Our target was the large ribosomal subunit protein uL13 from the Microgenomates group, possibly just one domain of it: MITKLSDIKHDKHTLDAKDVVLGRLATRAATLLVGKSKPYFTRHLDCGDFVTVSSAAGVKITGNKEAKKTYTRYSGYPGGLKKTTLKTLKASNPTKVIYNAISGMLPDNKLKKFWLARLKIEN

Our starting binder was this nanobody, numbered sequentially rather than by an antibody scheme: QVQLQESGGGLVQAGSSLRLACAATGSTSGIRLMGWYRQAPGKQRGMVAIIVNNIYIDYADSVKGRFTISRDNAKNTVYLQMNSLKPEDTATYYCHALVIYESGSTAEEYHYWGQGTQVTVSS

Predicted structure:
Amino acid sequence: MITKLSDIKHDKHTLDAKDVVLGRLATRAATLLVGKSKPYFTRHLDCGDFVTVSSAAGVKITGNKEAKKTYTRYSGYPGGLKKTTLKTLKASNPTKVIYNAISGMLPDNKLKKFWLARLKIEN
Amino acid sequence: QVQLQESGGGLVQAGSSLRLACAATGSTSGIRLMGWYRQAPGKQRGMVAIIVNNIYIDYADSVKGRFTISRDNAKNTVYLQMNSLKPEDTATYYCHALVIYESGSTAEEYHYWGQGTQVTVSS
Repeated sequence: MITKLSDIKHDKHTLDAKDVVLGRLATRAATLLVGKSKPYFTRHLDCGDFVTVSSAAGVKITGNKEAKKTYTRYSGYPGGLKKTTLKTLKASNPTKVIYNAISGMLPDNKLKKFWLARLKIEN
Repeated sequence: QVQLQESGGGLVQAGSSLRLACAATGSTSGIRLMGWYRQAPGKQRGMVAIIVNNIYIDYADSVKGRFTISRDNAKNTVYLQMNSLKPEDTATYYCHALVIYESGSTAEEYHYWGQGTQVTVSS
């Protein structure tokens, strides 16, 4: 079965970030933005969905090396181009933290700009 | 509806700089992506630079390090700073916007284009 452009439907999803680990949230959002879960998925057509992330300030940041202790600090974040502590960026701009995490999980191809255009992040 | 107005094109010598501007007017609240494309005679229109949600920026390989895209959200205006211009950069430059309008359970994507501005780089 060959997927036609007319078969593609761009659904809307809302993901609540409150009390959700950043990496888990980003993986789920990236899957939806790419459209990989669709039965008609094909990599050369834009099958992705709209994703709204709500409650951005409530996202949880964890990691193997984070140690959960106040004395261990990591600089940078997945897909980031500059070194800024993740804790500092989350406090000032949780929307950007989530956006960067999701962007870093998306393949670098010609469709990435359209996937990211369908991503909306709210507090 | 969104209307796009380009400015800043012209005739310059190789090695010179130009700055293009594109102002968006109309129903601009839904703009998710703005960018620049170019088309030389006998060629297909190709991406030059894009900015998505003021966070994600991408460039064509041929202009990396020479061109810089930026956006003034208060004026809904995108700029393309073009340095070290080459004769190969000669083209009509088009502003592009991707707009998403949401209505209840649906969302629709619209692409808007400016009329184009000519950039000519003499050797």

The site combined a helical surface of the target, including Y99 and K112 through R118, with strand residues K12, F50, L119 and K120. It was rich in positive charge, interspersed with hydrophobic side chains. At the outset, the binder's CDR1 lay against K113 and A117, its CDR2 covered Y99 and L116, and its CDR3 reached F50, F114 and the basic residues nearby.

Every structure and binding outcome here was computed, and none was measured in an assay. Each mutant was built on the best design so far, the incumbent, and compared with it. Substitutions always refer to the binder.

## Mutant 1: N53S/A107D

In CDR2, N53 had rested against the target's Y99 and hydrogen-bonded to the backbone of L116 and L119. In CDR3, A107 had touched the target's F50. With N53S/A107D, the predicted grip tightened, and this mutant became the incumbent.

S53 kept Y99 but gave up the hydrogen bonds. D107 kept F50 and formed a salt bridge with the target's K12, which lost its links to the binder's E102 and G104. The new charge pair plausibly helped, though the two substitutions shared the credit.

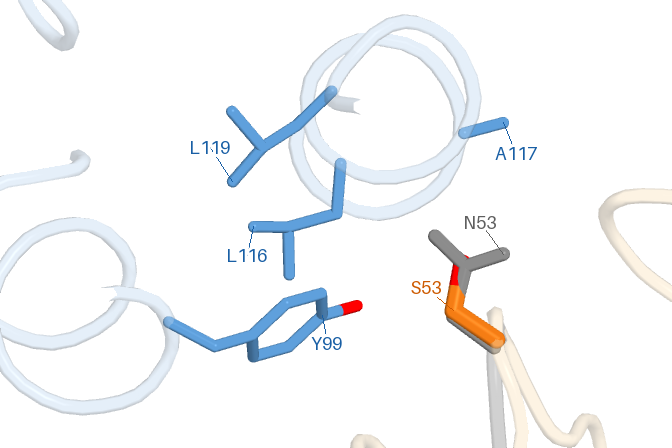
N53S beside the target's Y99, L116, A117 and L119, with the old side chain gray, the new one orange and target residues blue. Each close-up shows one of several predicted models, with close polar atoms joined by dashes; some don't hold up in repeat predictions, and the text doesn't count them.

## Mutant 2: L98I/E109D

Both positions were in CDR3. L98 had lain against the target's F114 and A117, while E109 had touched F50 and R118, forming a salt bridge with the latter. So here was the result for L98I/E109D: it was predicted to bind better, and we carried both substitutions forward.

I98 kept the same neighbors, and the shorter D109 retained F50 and the salt bridge. Elsewhere, the binder's R32 gained a hydrogen bond to the backbone of target L119 and no longer sat close to the like-charged K120. Perhaps the pair let the loops settle more comfortably.

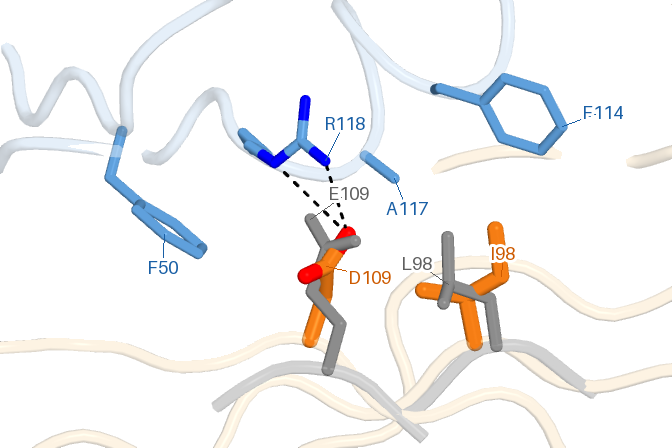
L98I and E109D with the target's F50, F114, A117 and R118.

## Mutant 3: L33I/D109T

L33, in CDR1, had leaned on the target's K113, and D109 had engaged F50 and R118. The computed verdict on L33I/D109T was strongly destabilizing for binding.

The pose shifted. I33 additionally reached F114 and A117, but T109 only grazed F114, and R32 lost its bond to L119. Removing the charge opposite R118 may have cost more than the extra hydrophobic contact could repay.

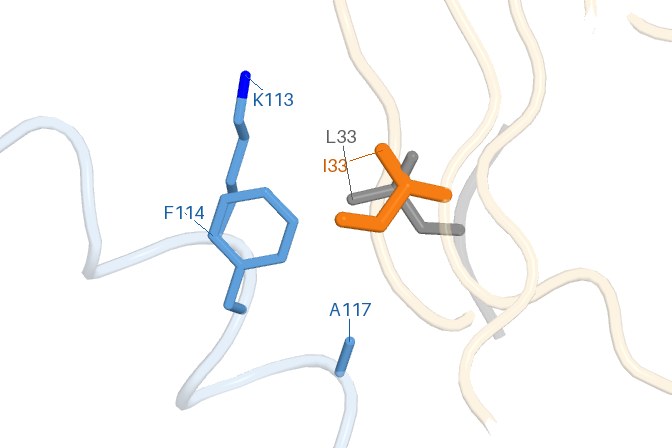
L33I with the target's K113, F114 and A117.

## Mutant 4: S53D/I55V

These CDR2 residues had both touched the target's Y99, and I55 had also reached K96. With S53D/I55V, the modelled hold loosened sharply.

No reliable binding pose emerged, so there were no new contacts to read. A carboxylate may have been uncomfortable beside the aromatic ring, or valine too short to cover it.

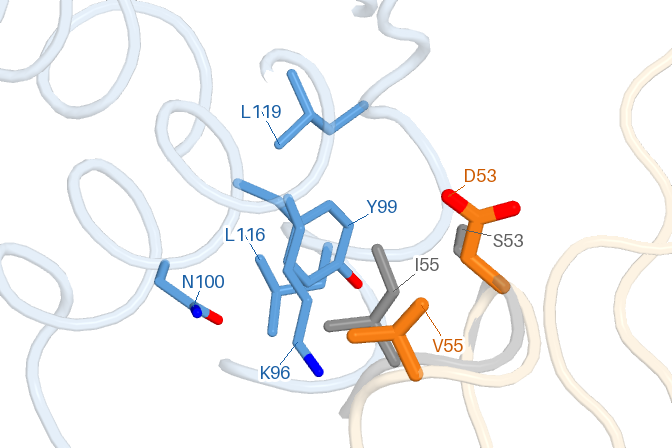
S53D and I55V laid onto the incumbent's pose, near the target's K96, Y99, N100, L116 and L119.

## Mutant 5: I55L/E102D

I55 had spanned the target's K96 and Y99, while E102, in CDR3, had formed a salt bridge with K120. As for I55L/E102D, it was predicted to bind far worse.

L55 kept only Y99, and D102 paired with K12 instead. The binder's R32 lost its L119 bond and moved against K120. These conservative changes may have left two positive charges together without an acid to offset them.

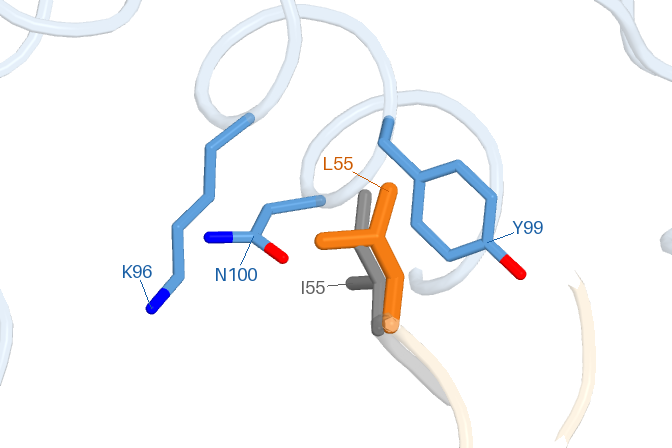
I55L with the target's K96, Y99 and N100.

## Mutant 6: Y56I/G104Q

Y56, in CDR2, had lain across the target's Y99, K112 and L116, whereas G104, in CDR3, had only brushed K12. The verdict on Y56I/G104Q was a large predicted loss of binding.

The mutant could not be placed with confidence. Isoleucine probably could not replace the ring's broad surface, although losing glycine's flexibility might also have strained CDR3.

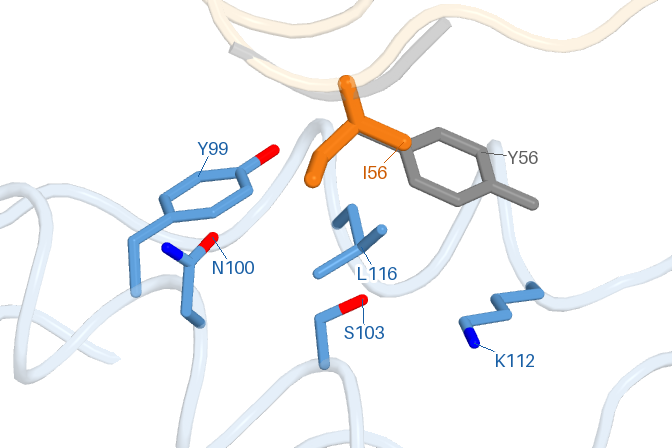
Y56I laid onto the incumbent's pose, near the target's Y99, N100, S103, K112 and L116.

## Mutant 7: I100P/G104S

Within CDR3, I100 had rested on the target's F50, and G104 had sat at the fringe of K12. With I100P/G104S, the predicted grip became far weaker.

Again, no dependable pose appeared. Proline restricts the backbone and serine is less flexible than glycine, so either might have distorted the loop.

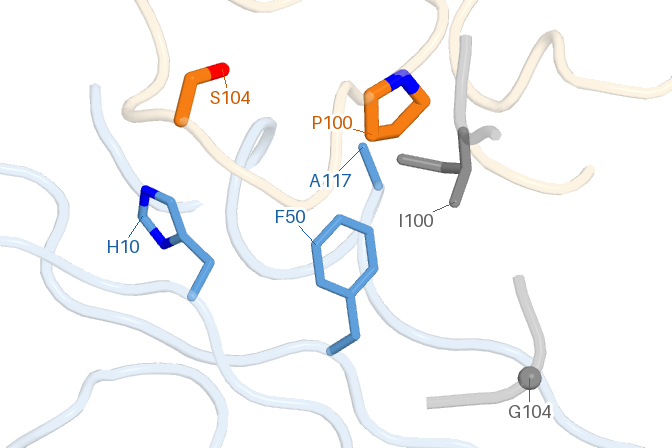
I100P and G104S with the target's H10, F50 and A117.

## Mutant 8: I98D/S103R

I98 had covered the target's F114 and A117, while the binder's S103 had made no lasting contact. Here was the story for I98D/S103R: it was expected to bind much worse.

D98 scarcely reached either neighbor, R103 found no steady partner, and R32 lost its L119 bond. Even on a basic target, an acid seemed a poor match for this hydrophobic patch.

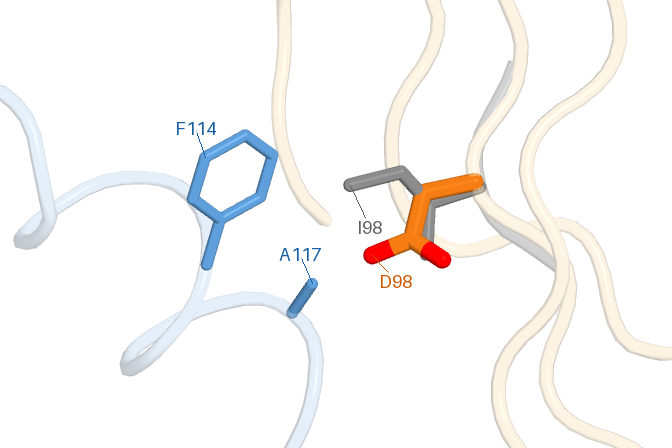
I98D with the target's F114 and A117.

## Mutant 9: I55S/D107W

I55 had touched the target's K96 and Y99, and D107 had lain against F50 while pairing with K12. The computed verdict on I55S/D107W was heavily unfavorable for binding.

S55 retained only Y99. W107 still touched K12 and F50 but could form no salt bridge, and R32 slipped from L119 toward K120. Lost hydrophobic cover and lost charge pairing may both have contributed.

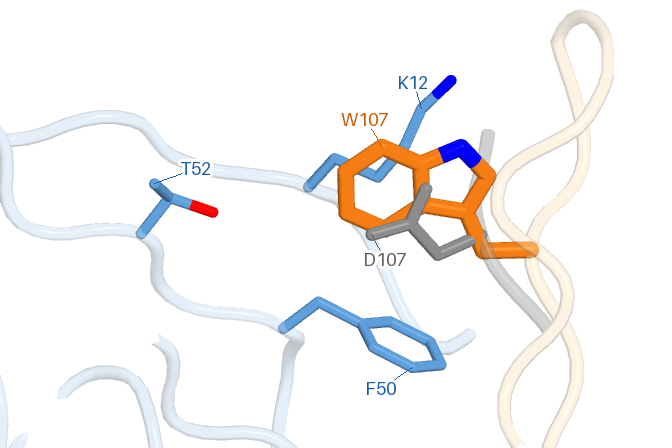
D107W with the target's K12, F50 and T52.

## Mutant 10: V52A/I98L

V52, in CDR2, had nestled against the target's L116 and A117, and I98 against F114 and A117. With V52A/I98L, the modelled hold slackened greatly.

No trustworthy pose was found. Earlier designs had accommodated leucine at 98, so suspicion fell mainly on alanine leaving a gap at 52, though that substitution was not tested alone.

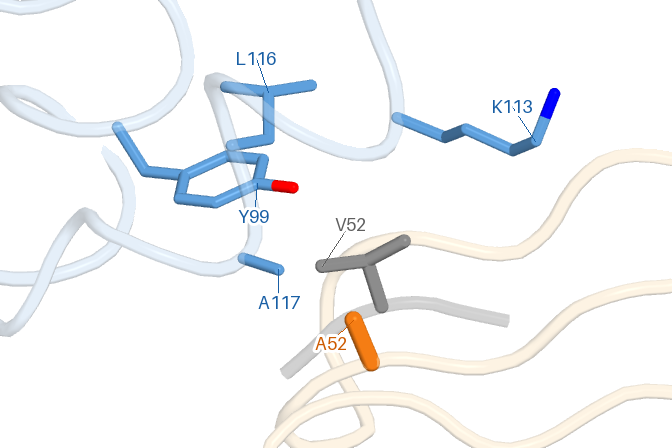
V52A with the target's Y99, K113, L116 and A117.

## Mutant 11: R32T/T106I

R32, in CDR1, had touched the target's A117 and hydrogen-bonded to the backbone of A117 and L119. T106, in CDR3, had just skimmed K12. When it came to R32T/T106I, predicted binding was far worse.

The pose was too uncertain to interpret. Threonine lacks arginine's reach, so losing those backbone bonds was the likelier explanation.

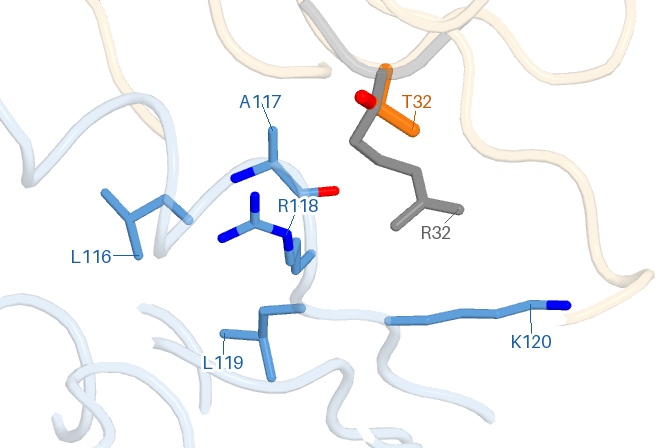
R32T laid onto the incumbent's pose, near the target's L116, A117, R118, L119 and K120.

## Mutant 12: S103N/D109W

The binder's S103 had lacked a steady partner, while D109 had touched the target's F50 and paired with R118. The computed verdict on S103N/D109W was destabilizing for binding.

N103 remained unengaged. W109 spread over F50, F114, A117 and R118, but the salt bridge vanished, as did the binder's contacts from I98 to A117, H111 to F114 and R32 to L119. The large ring apparently gained surface at its neighbors' expense.

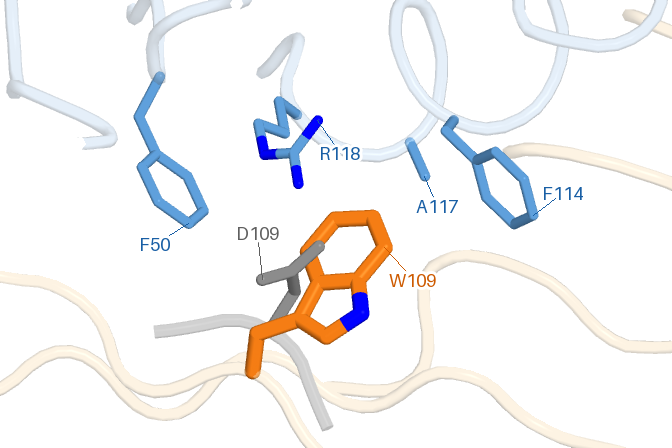
D109W with the target's F50, F114, A117 and R118.

## Mutant 13: S53V/D107I

S53 had touched the target's Y99, and D107 had engaged K12 and F50. With S53V/D107I, the predicted grip loosened.

Both new side chains kept those neighbors, but I107 could not pair with the lysine. The binder's E102 switched from K120 to K12, suggesting that one acid could not readily do the work of two.

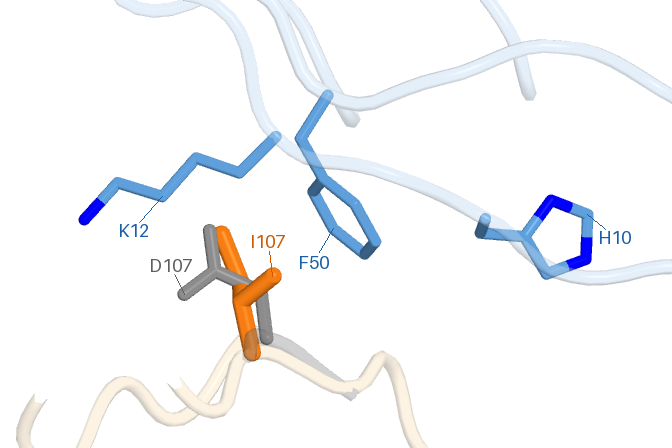
D107I with the target's H10, K12 and F50, the old binder laid onto the new pose.

## Mutant 14: D107Y/E108I

D107 had touched the target's F50 and paired with K12, while its neighbor E108 had only grazed F50. Here was how D107Y/E108I fared: it was predicted to bind far worse.

Y107 touched both target residues, and I108 stayed peripheral. E102 again left K120 for K12, and R32 sat close to K120. Removing two acids probably weakened the attraction to this basic surface.

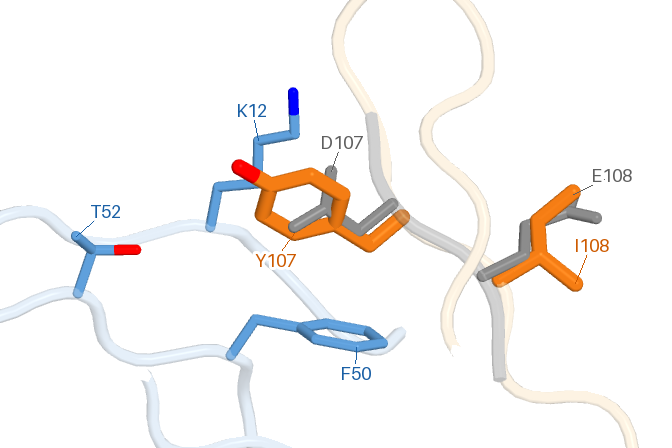
D107Y and E108I with the target's K12, F50 and T52, the old binder laid onto the new pose.

## Mutant 15: S103Y/D107A

The binder's S103 had held no stable contact, whereas D107 had engaged the target's K12 and F50. The verdict on S103Y/D107A was a drop in predicted binding.

Y103 found no steady partner, and A107 kept only F50. Although E102 picked up K12, that apparently did not compensate. This pointed to the value of aspartate at 107, without excluding an indirect effect from 103.

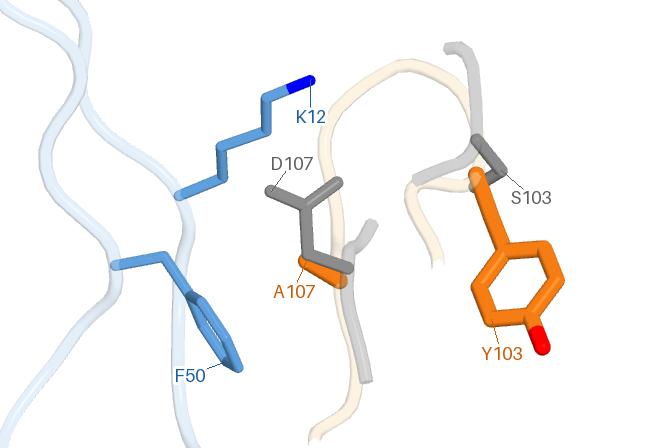
S103Y and D107A with the target's K12 and F50.

## Mutant 16: I98Y/E108K

I98 had sat against the target's F114 and A117, with E108 at the edge of F50. With I98Y/E108K, the modelled hold weakened greatly.

Y98 kept both neighbors and added a hydrogen bond to R118, while K108 made no lasting contact. However, R32 lost its L119 bond and D109 left F50. Crowding by tyrosine, or a new positive charge near a basic target, may have outweighed the added bond.

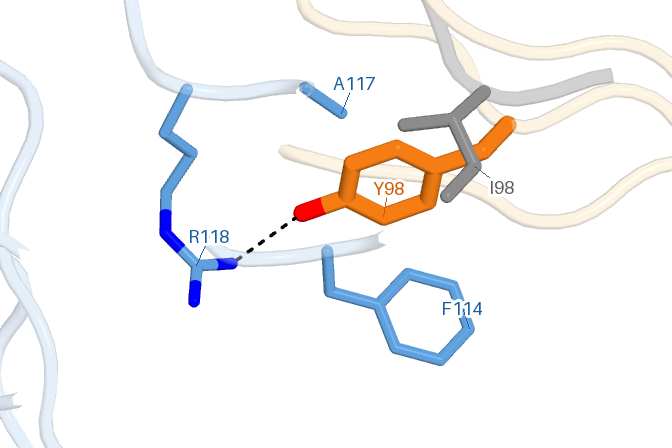
I98Y with the target's F114, A117 and R118.

## The overall best design

The best design was mutant 2, carrying N53S/L98I/A107D/E109D. It was predicted to bind better than the starting nanobody, with moderate confidence in its interface.

Its sequence was: QVQLQESGGGLVQAGSSLRLACAATGSTSGIRLMGWYRQAPGKQRGMVAIIVSNIYIDYADSVKGRFTISRDNAKNTVYLQMNSLKPEDTATYYCHAIVIYESGSTDEDYHYWGQGTQVTVSS

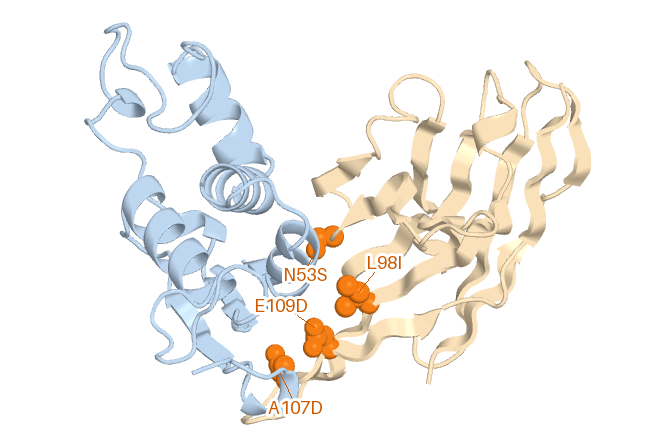
The whole final complex, with the target pale blue, the binder pale orange and side chains that differ from the start as orange spheres.

## What this target wanted

Because substitutions came in pairs, the preferences at individual positions remained inferences. The predictions favored acids in CDR3 facing the target's basic residues: E102 at K120, D107 at K12 and D109 at R118. They also favored the long R32, bonded to the backbone of A117 and L119.

The favored hydrophobic contacts came from medium-sized aliphatic side chains: L33 and I50 on the target's K113, V52 on L116 and A117, I55 on K96 and Y99, I98 on F114 and A117, and I100 on F50. Alongside them, the best design had a small, neutral S53 beside Y99, the broad Y56 ring across Y99, K112 and L116, and H111 against F114.

The predictions argued against trading the acids for hydrophobic bulk, putting charge or a large ring at 98, shrinking the CDR2 hydrophobes, or stiffening CDR3 at 100 and 104. Above all, they favored keeping the charge pairs and backbone bonds together over simply touching more of the target.